# Designing a minibinder against a plasmid stabilization protein

The surface covered by this binder runs along two helices and a neighbouring stretch of strands and loops, with hydrophobic side chains set among charged ones. It belongs to a plasmid stabilization protein from Verrucomicrobiota. All structures and binding effects here are model predictions, and experiments might show otherwise.

The target, possibly one domain of the full protein: MKLVFQREALEEYRDAAAHIAESSAQNSQLFIQRVEAAIAYVLQHPDSNIRGRHGTLRRKVHRQSHWLVYRRLPSDPETIEIIAIAHERRGEEYWEARFRPMEPPATPLK

The starting binder, with 71 residues and two helices: SEAIEKVQKLLDEVQDMSDRKFRESEERRAENGPNPEAEERDRRILDALAKLPLKIAAILALLIAEEKKKQ

Modelled complex:
Amino acid sequence: MKLVFQREALEEYRDAAAHIAESSAQNSQLFIQRVEAAIAYVLQHPDSNIRGRHGTLRRKVHRQSHWLVYRRLPSDPETIEIIAIAHERRGEEYWEARFRPMEPPATPLK
Amino acid sequence: SEAIEKVQKLLDEVQDMSDRKFRESEERRAENGPNPEAEERDRRILDALAKLPLKIAAILALLIAEEKKKQ
Repeated sequence: MKLVFQREALEEYRDAAAHIAESSAQNSQLFIQRVEAAIAYVLQHPDSNIRGRHGTLRRKVHRQSHWLVYRRLPSDPETIEIIAIAHERRGEEYWEARFRPMEPPATPLK
Repeated sequence: SEAIEKVQKLLDEVQDMSDRKFRESEERRAENGPNPEAEERDRRILDALAKLPLKIAAILALLIAEEKKKQ
């Protein structure tokens, strides 16, 4: 399985780890390790996790308040795209904007 | 800070390399069909390029937290 990240997923991972590290470097290290473990599991068992909206799947990051949201790319199902590392208190809707695979062409002016 | 900006730039560059390598792998497969040796080599490279952004993002998180503690 190949692995790619949406940039927004890496940004929120960074911000979550930084936020946790403000209070506890130890807890930030655990969060980092557990996210890595969740990704490793998804790569080995890509279809074994909970199905969600828009063809996504999700896996709870063990002992953390986060979900790993991913999909198999429609253009290349051998590739896992990590869409979000989503805090559980956020709704599932916030990352749906990342699923705009086609923008309408710009409408010509008058 | 300067250190944060430099590490963020490195992360962006690694992600650009990953995107470029992914496109090249897809183009080769579309043109020539699957080749087991080439697919395995590309998988290993793409796996490393995907894991590297995660490690850099973790380092960047520590730098951001240290900067906030100074303020």

Each step applies one or two swaps to the best design so far. Swapped residues always belong to the binder.

Step 1. A57→R puts a long, positive side chain on helix 2, where alanine rests against target Y13. With this swap, binding is expected to fall sharply. The binder can no longer be placed reliably, which suggests there is too little room for arginine.

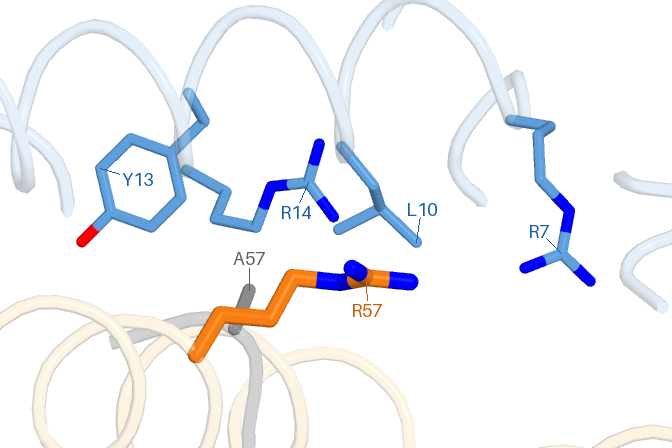
A57→R near target Y13 and R14, with the old side chain gray, the new one orange and target residues blue. Here and below, any dashes link polar atoms that lie close in one sampled model; a bond that most other predictions lack is treated as absent in the text.

Step 2. A50→V/L54→E changes an alanine touching target L3 and a leucine nestled among target F5, Y13 and I39. Per the model, the pair probably impairs recognition severely. No dependable binding mode emerges. Burying a charge in that hydrophobic patch is a likely cause, though valine may contribute.

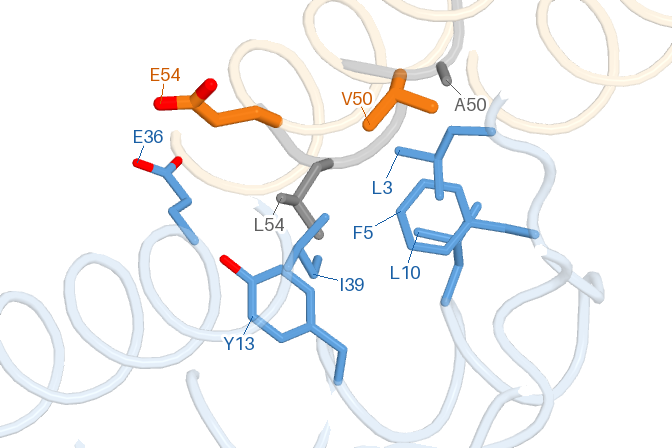
A50→V/L54→E, overlaid on the earlier pose, near target L3, F5, Y13 and I39.

Step 3. A57→W replaces the alanine against target Y13 with the largest aromatic side chain. It appears to weaken predicted binding greatly. The model again finds no convincing placement, pointing to bulk as the problem shared with arginine.

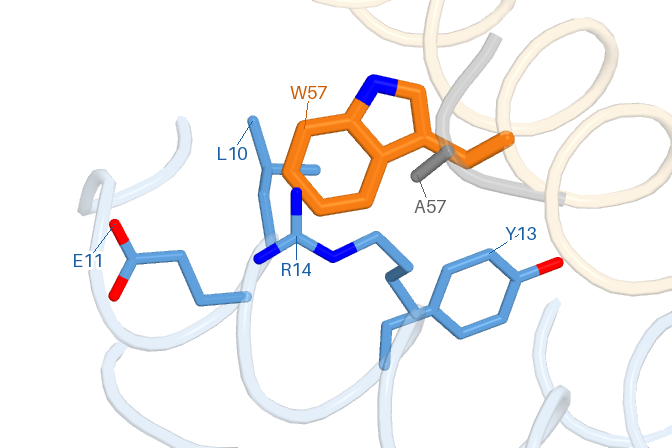
A57→W beside target L10, Y13 and R14.

Step 4. D16→Y/I64→V alters a helix 1 aspartate salt-bridged to target R7 and a helix 2 isoleucine lying on target R14 and A18. Binding is expected to drop far below that of the starting design. Y16 finds no lasting partner, V64 reaches only A18, and binder D19 also loses its bridge to R7. Loosening the hold on both target arginines may explain the cost.

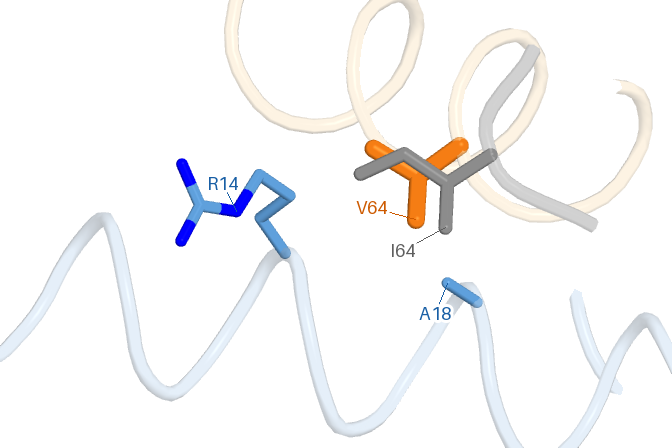
I64→V beside target R14 and A18.

Step 5. D12→N/D19→E changes two helix 1 aspartates: the first grazes target R7, and the second forms a salt bridge with it. The model suggests that recognition probably improves, and both swaps are carried forward. Those contacts persist, while binder Q15 gains a hydrogen bond to the backbone of target F5. Glutamate's longer reach may let the helix settle better, but neither swap is tested alone.

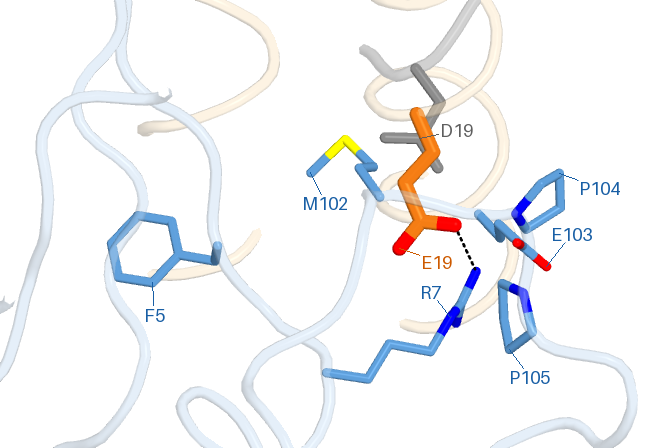
D19→E near target F5 and R7.

Step 6. I45→T/D47→N edits two helix 2 residues that lack stable contact with the target. The pair appears to improve modelled binding, and both swaps stay. N47 hydrogen-bonds to the backbone of target M1 and L3, and binder R43 now leans on M1, while T45 remains unengaged. Asparagine's amide can both donate and accept hydrogen bonds, which plausibly suits exposed backbone, although T45 could help indirectly.

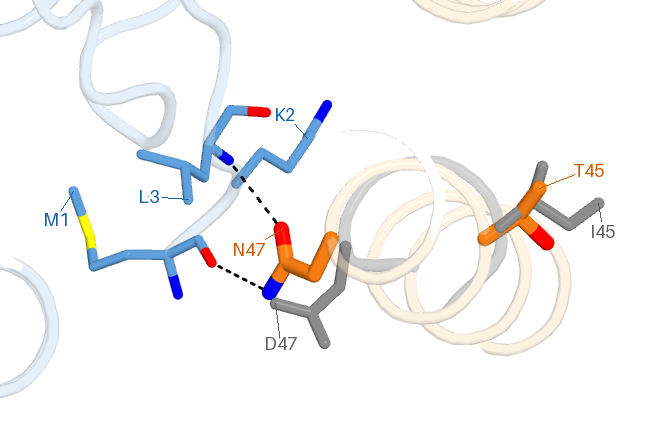
I45→T/D47→N with target M1, K2 and L3.

Step 7. D16→Y/K69→W puts aromatics in place of the aspartate paired with target R7 and the lysine lying against target E22. Binding is expected to decrease steeply from the best design so far. Y16 only skims R7, and W69 hardly reaches target A21 and E22. Both rings seem poor substitutes for side chains that complement the target's charges.

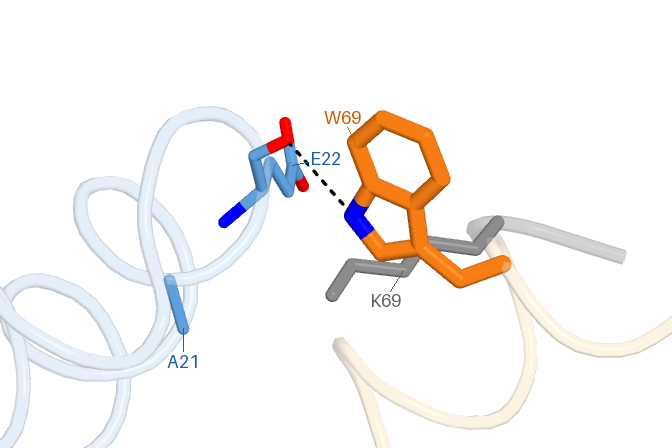
K69→W near target A21 and E22, with the old binder overlaid on the new pose.

Step 8. A61→P/A65→G replaces two helix 2 alanines, the first against target R14, A17 and A18, the second against target A18, A21 and E22. In the model, recognition probably suffers badly. The binder shifts, taking P61 toward target A21, Q29 and I32 and leaving G65 without a partner. Proline and glycine both tend to destabilize helices, which may distort this closely fitting face.

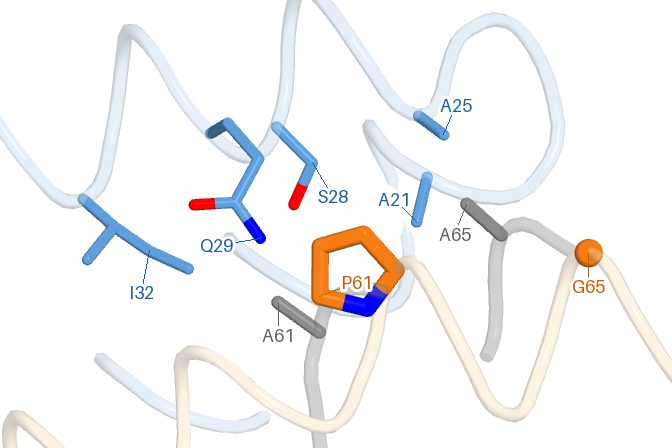
A61→P/A65→G near target A21, Q29 and I32, with the old binder overlaid on the new pose.

Step 9. N12→S/F22→N changes a residue brushing target R7 and the helix 1 phenylalanine covering target V4, L73 and T79. It appears to impair computed binding heavily. S12 still brushes R7, but N22 retains only V4. A small polar amide probably cannot cover this largely hydrophobic patch as the ring does.

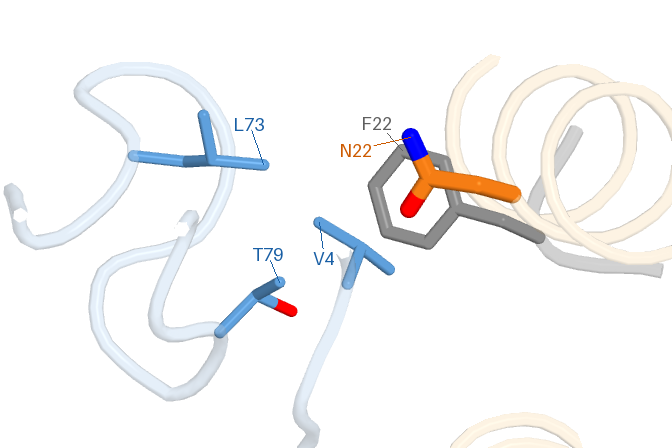
F22→N beside target V4, L73 and T79.

Step 10. I64→F enlarges the residue resting on target R14 and A18. This variant is expected to bind much less well. F64 touches only A18, and binder A61 and A65 lose contacts too, as though the ring props the helices apart.

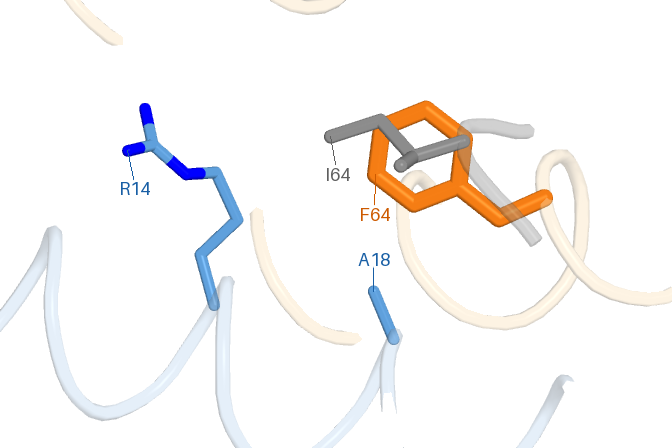
I64→F beside target R14 and A18.

Step 11. Q8→F replaces a helix 1 glutamine hydrogen-bonded to target R14. According to the model, it probably impairs recognition. The ring lies against R14 but cannot supply that bond, and binder A61 and I64 lose touch with the arginine. Glutamine may help hold R14 where helix 2 can meet it.

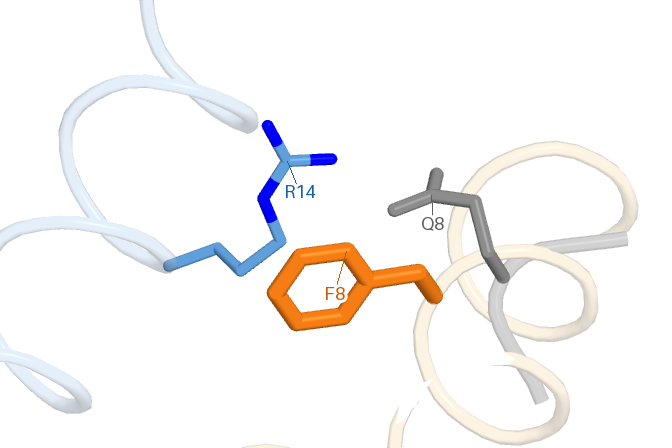
Q8→F beside target R14.

Step 12. L46→W/A58→N enlarges helix 2 residues touching target K2 and I32, respectively. Predicted binding appears much weaker. W46 adds contact with target V4 and N58 hydrogen-bonds to target Q29, yet binder A61, I64 and A65 each lose a contact. The added bulk may unseat the end of the helix.

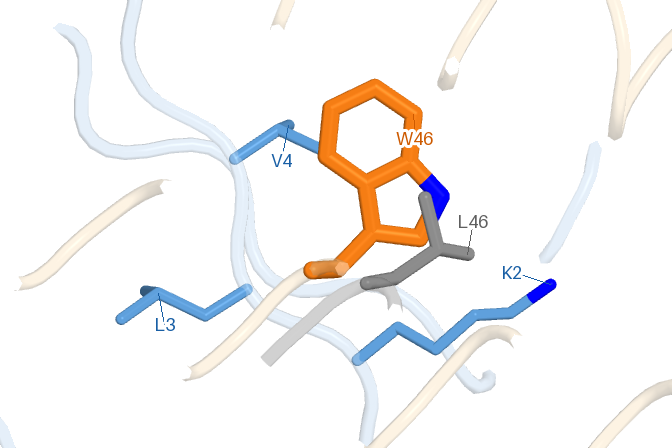
L46→W beside target K2, L3 and V4.

Step 13. P53→W/L60→Y introduces aromatics where helix 2 meets target L10 and R14, respectively. Binding is expected to decrease. W53 now also reaches target Y13 and R14, and Y60 adds target A18, but binder Q8, A61 and I64 all lose R14. The new contacts seem to displace more useful ones.

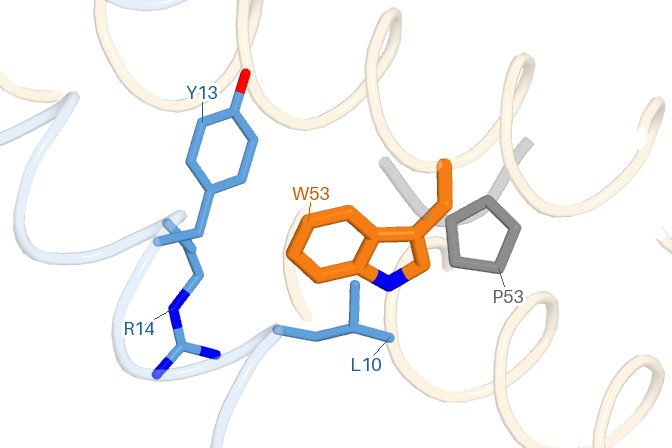
P53→W beside target L10, Y13 and R14.

Step 14. F22→H/E26→V changes the ring on target V4, L73 and T79 and a glutamate hydrogen-bonded to target S75. Per the model, recognition probably stays about the same, and the swaps are not kept. H22 loses L73 but holds V4 and hydrogen-bonds to T79, while V26 just grazes target D76. Keeping a ring and adding a polar bond may offset the losses.

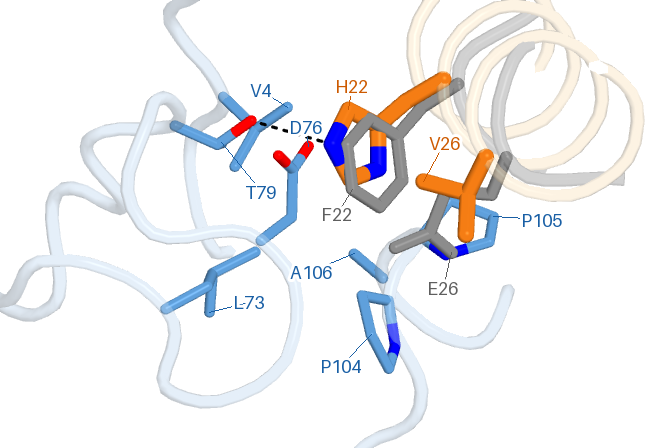
F22→H/E26→V near target V4, L73, D76 and T79.

Step 15. D16→Y/R43→M replaces the aspartate bridging to target R7 and a helix 2 arginine lying along target M1 and K2. The pair appears to impair modelled binding. M43 keeps both neighbours, whereas Y16 has no consistent contact. The missing salt bridge is the likelier cause, since every variant containing Y16 fares worse, though always alongside another swap.

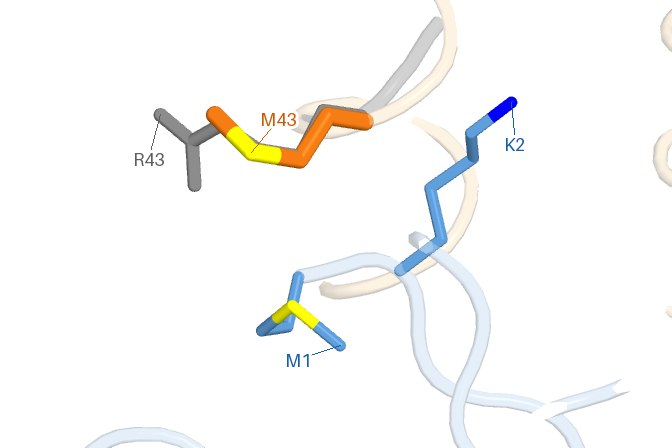
R43→M beside target M1 and K2.

Step 16. A50→M/K51→R changes an alanine tucked against target L3 and F5 and a lysine that scarcely meets L3. A large fall in binding is expected. M50 touches target L3 and V4 but not F5, and R51 makes no lasting contact. As with valine in step 2, position 50 may lack space, though neither step isolates it.

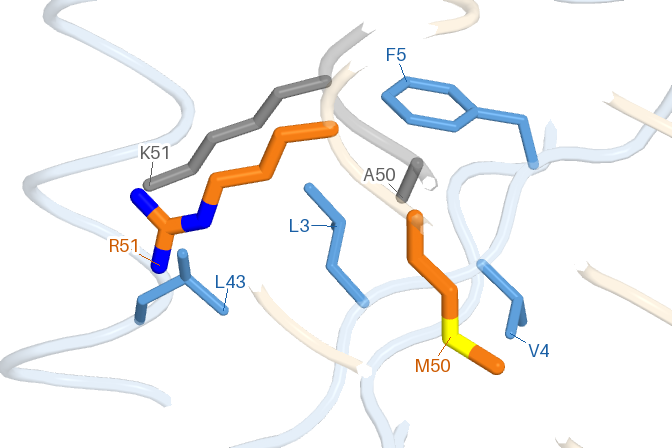
A50→M/K51→R near target L3, V4 and F5.

Step 17. K21→A trims a helix 1 lysine that has no regular partner on the target. The model indicates that it probably enhances recognition, and the swap is kept. The alanine is also unengaged, but binder E26 replaces binder E39 in a salt bridge with target K2, and binder L54 gains target L10. The effect looks indirect, perhaps arising from alanine's preference for helices or the removed charge.

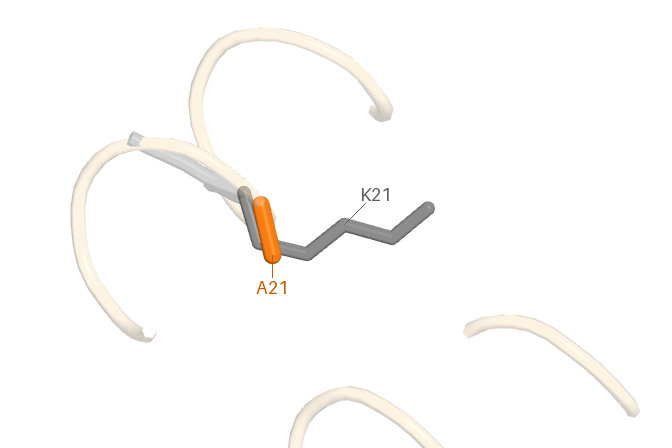
K21→A, with no target residue near enough to draw.

Step 18. R43→E/L60→Q reverses a charge beside target M1 and K2 and replaces the leucine on target R14 with a polar residue. It appears to reduce predicted binding greatly. Both keep their neighbours and add hydrogen bonds, E43 to the M1 backbone and Q60 to R14, while target K2 switches back from binder E26 to E39. The contacts do not readily explain so large a loss.

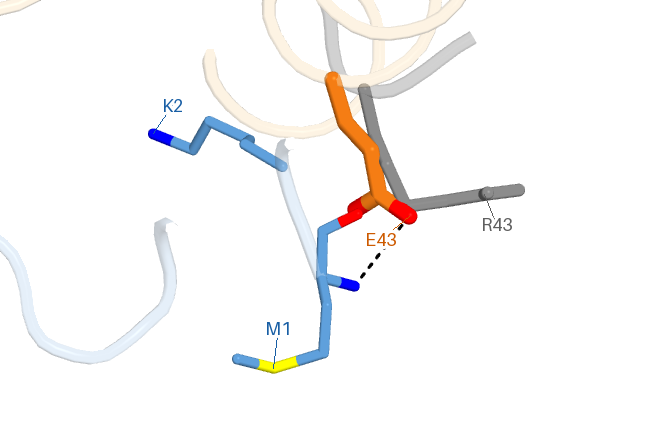
R43→E beside target M1 and K2.

Step 19. E19→D/A57→D shortens the glutamate paired with target R7 and puts an acid in place of the alanine on target Y13. Binding is expected to fall well below the best design so far. D19 keeps its bridge and D57 forms one with target R14, but binder Q8 and Q15 lose their hydrogen bonds. Alongside steps 1 and 3, this suggests that position 57 tolerates little beyond alanine.

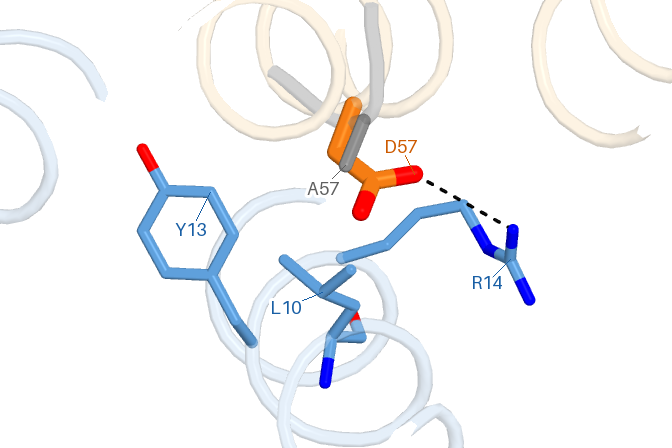
A57→D beside target L10, Y13 and R14.

The best design overall comes from step 17 and carries D12→N/D19→E/K21→A/I45→T/D47→N. It is predicted to bind far better than the start, with a confidently modelled interface.

Its sequence: SEAIEKVQKLLNEVQDMSERAFRESEERRAENGPNPEAEERDRRTLNALAKLPLKIAAILALLIAEEKKKQ

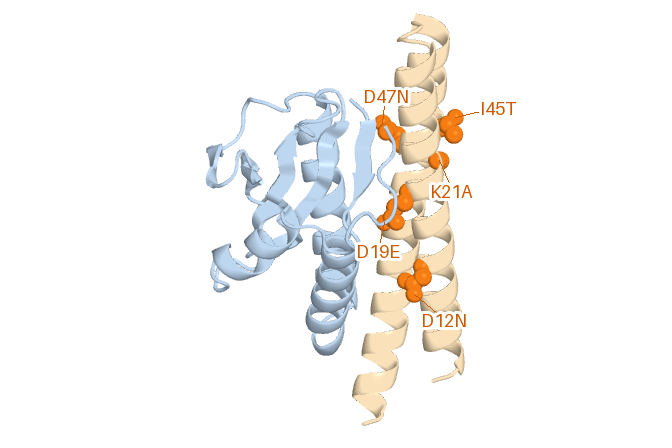
The final complex, with the target pale blue, the binder pale orange and side chains that differ from the start as orange spheres.

For this target, the predictions favor a close-fitting helix 2: hydrophobic L54 against target F5, L10 and Y13, with small alanines at binder positions 50, 57, 58, 61 and 65. Around target R14 they favor a hydrogen bond from Q8 and aliphatic side chains at 60 and 64. Elsewhere, the preferred binder has acids at 16 and 19 facing target R7, a ring at 22 over target V4 and T79, and amides at 15 and 47 bonding to the target's N-terminal backbone.

The predictions argue against bulk at the alanine positions, charge at 54 or 57, and helix breakers at 61 and 65. They also discourage aromatics that crowd target R14 or replace the acid at 16, since a new contact often comes at the expense of those already in place.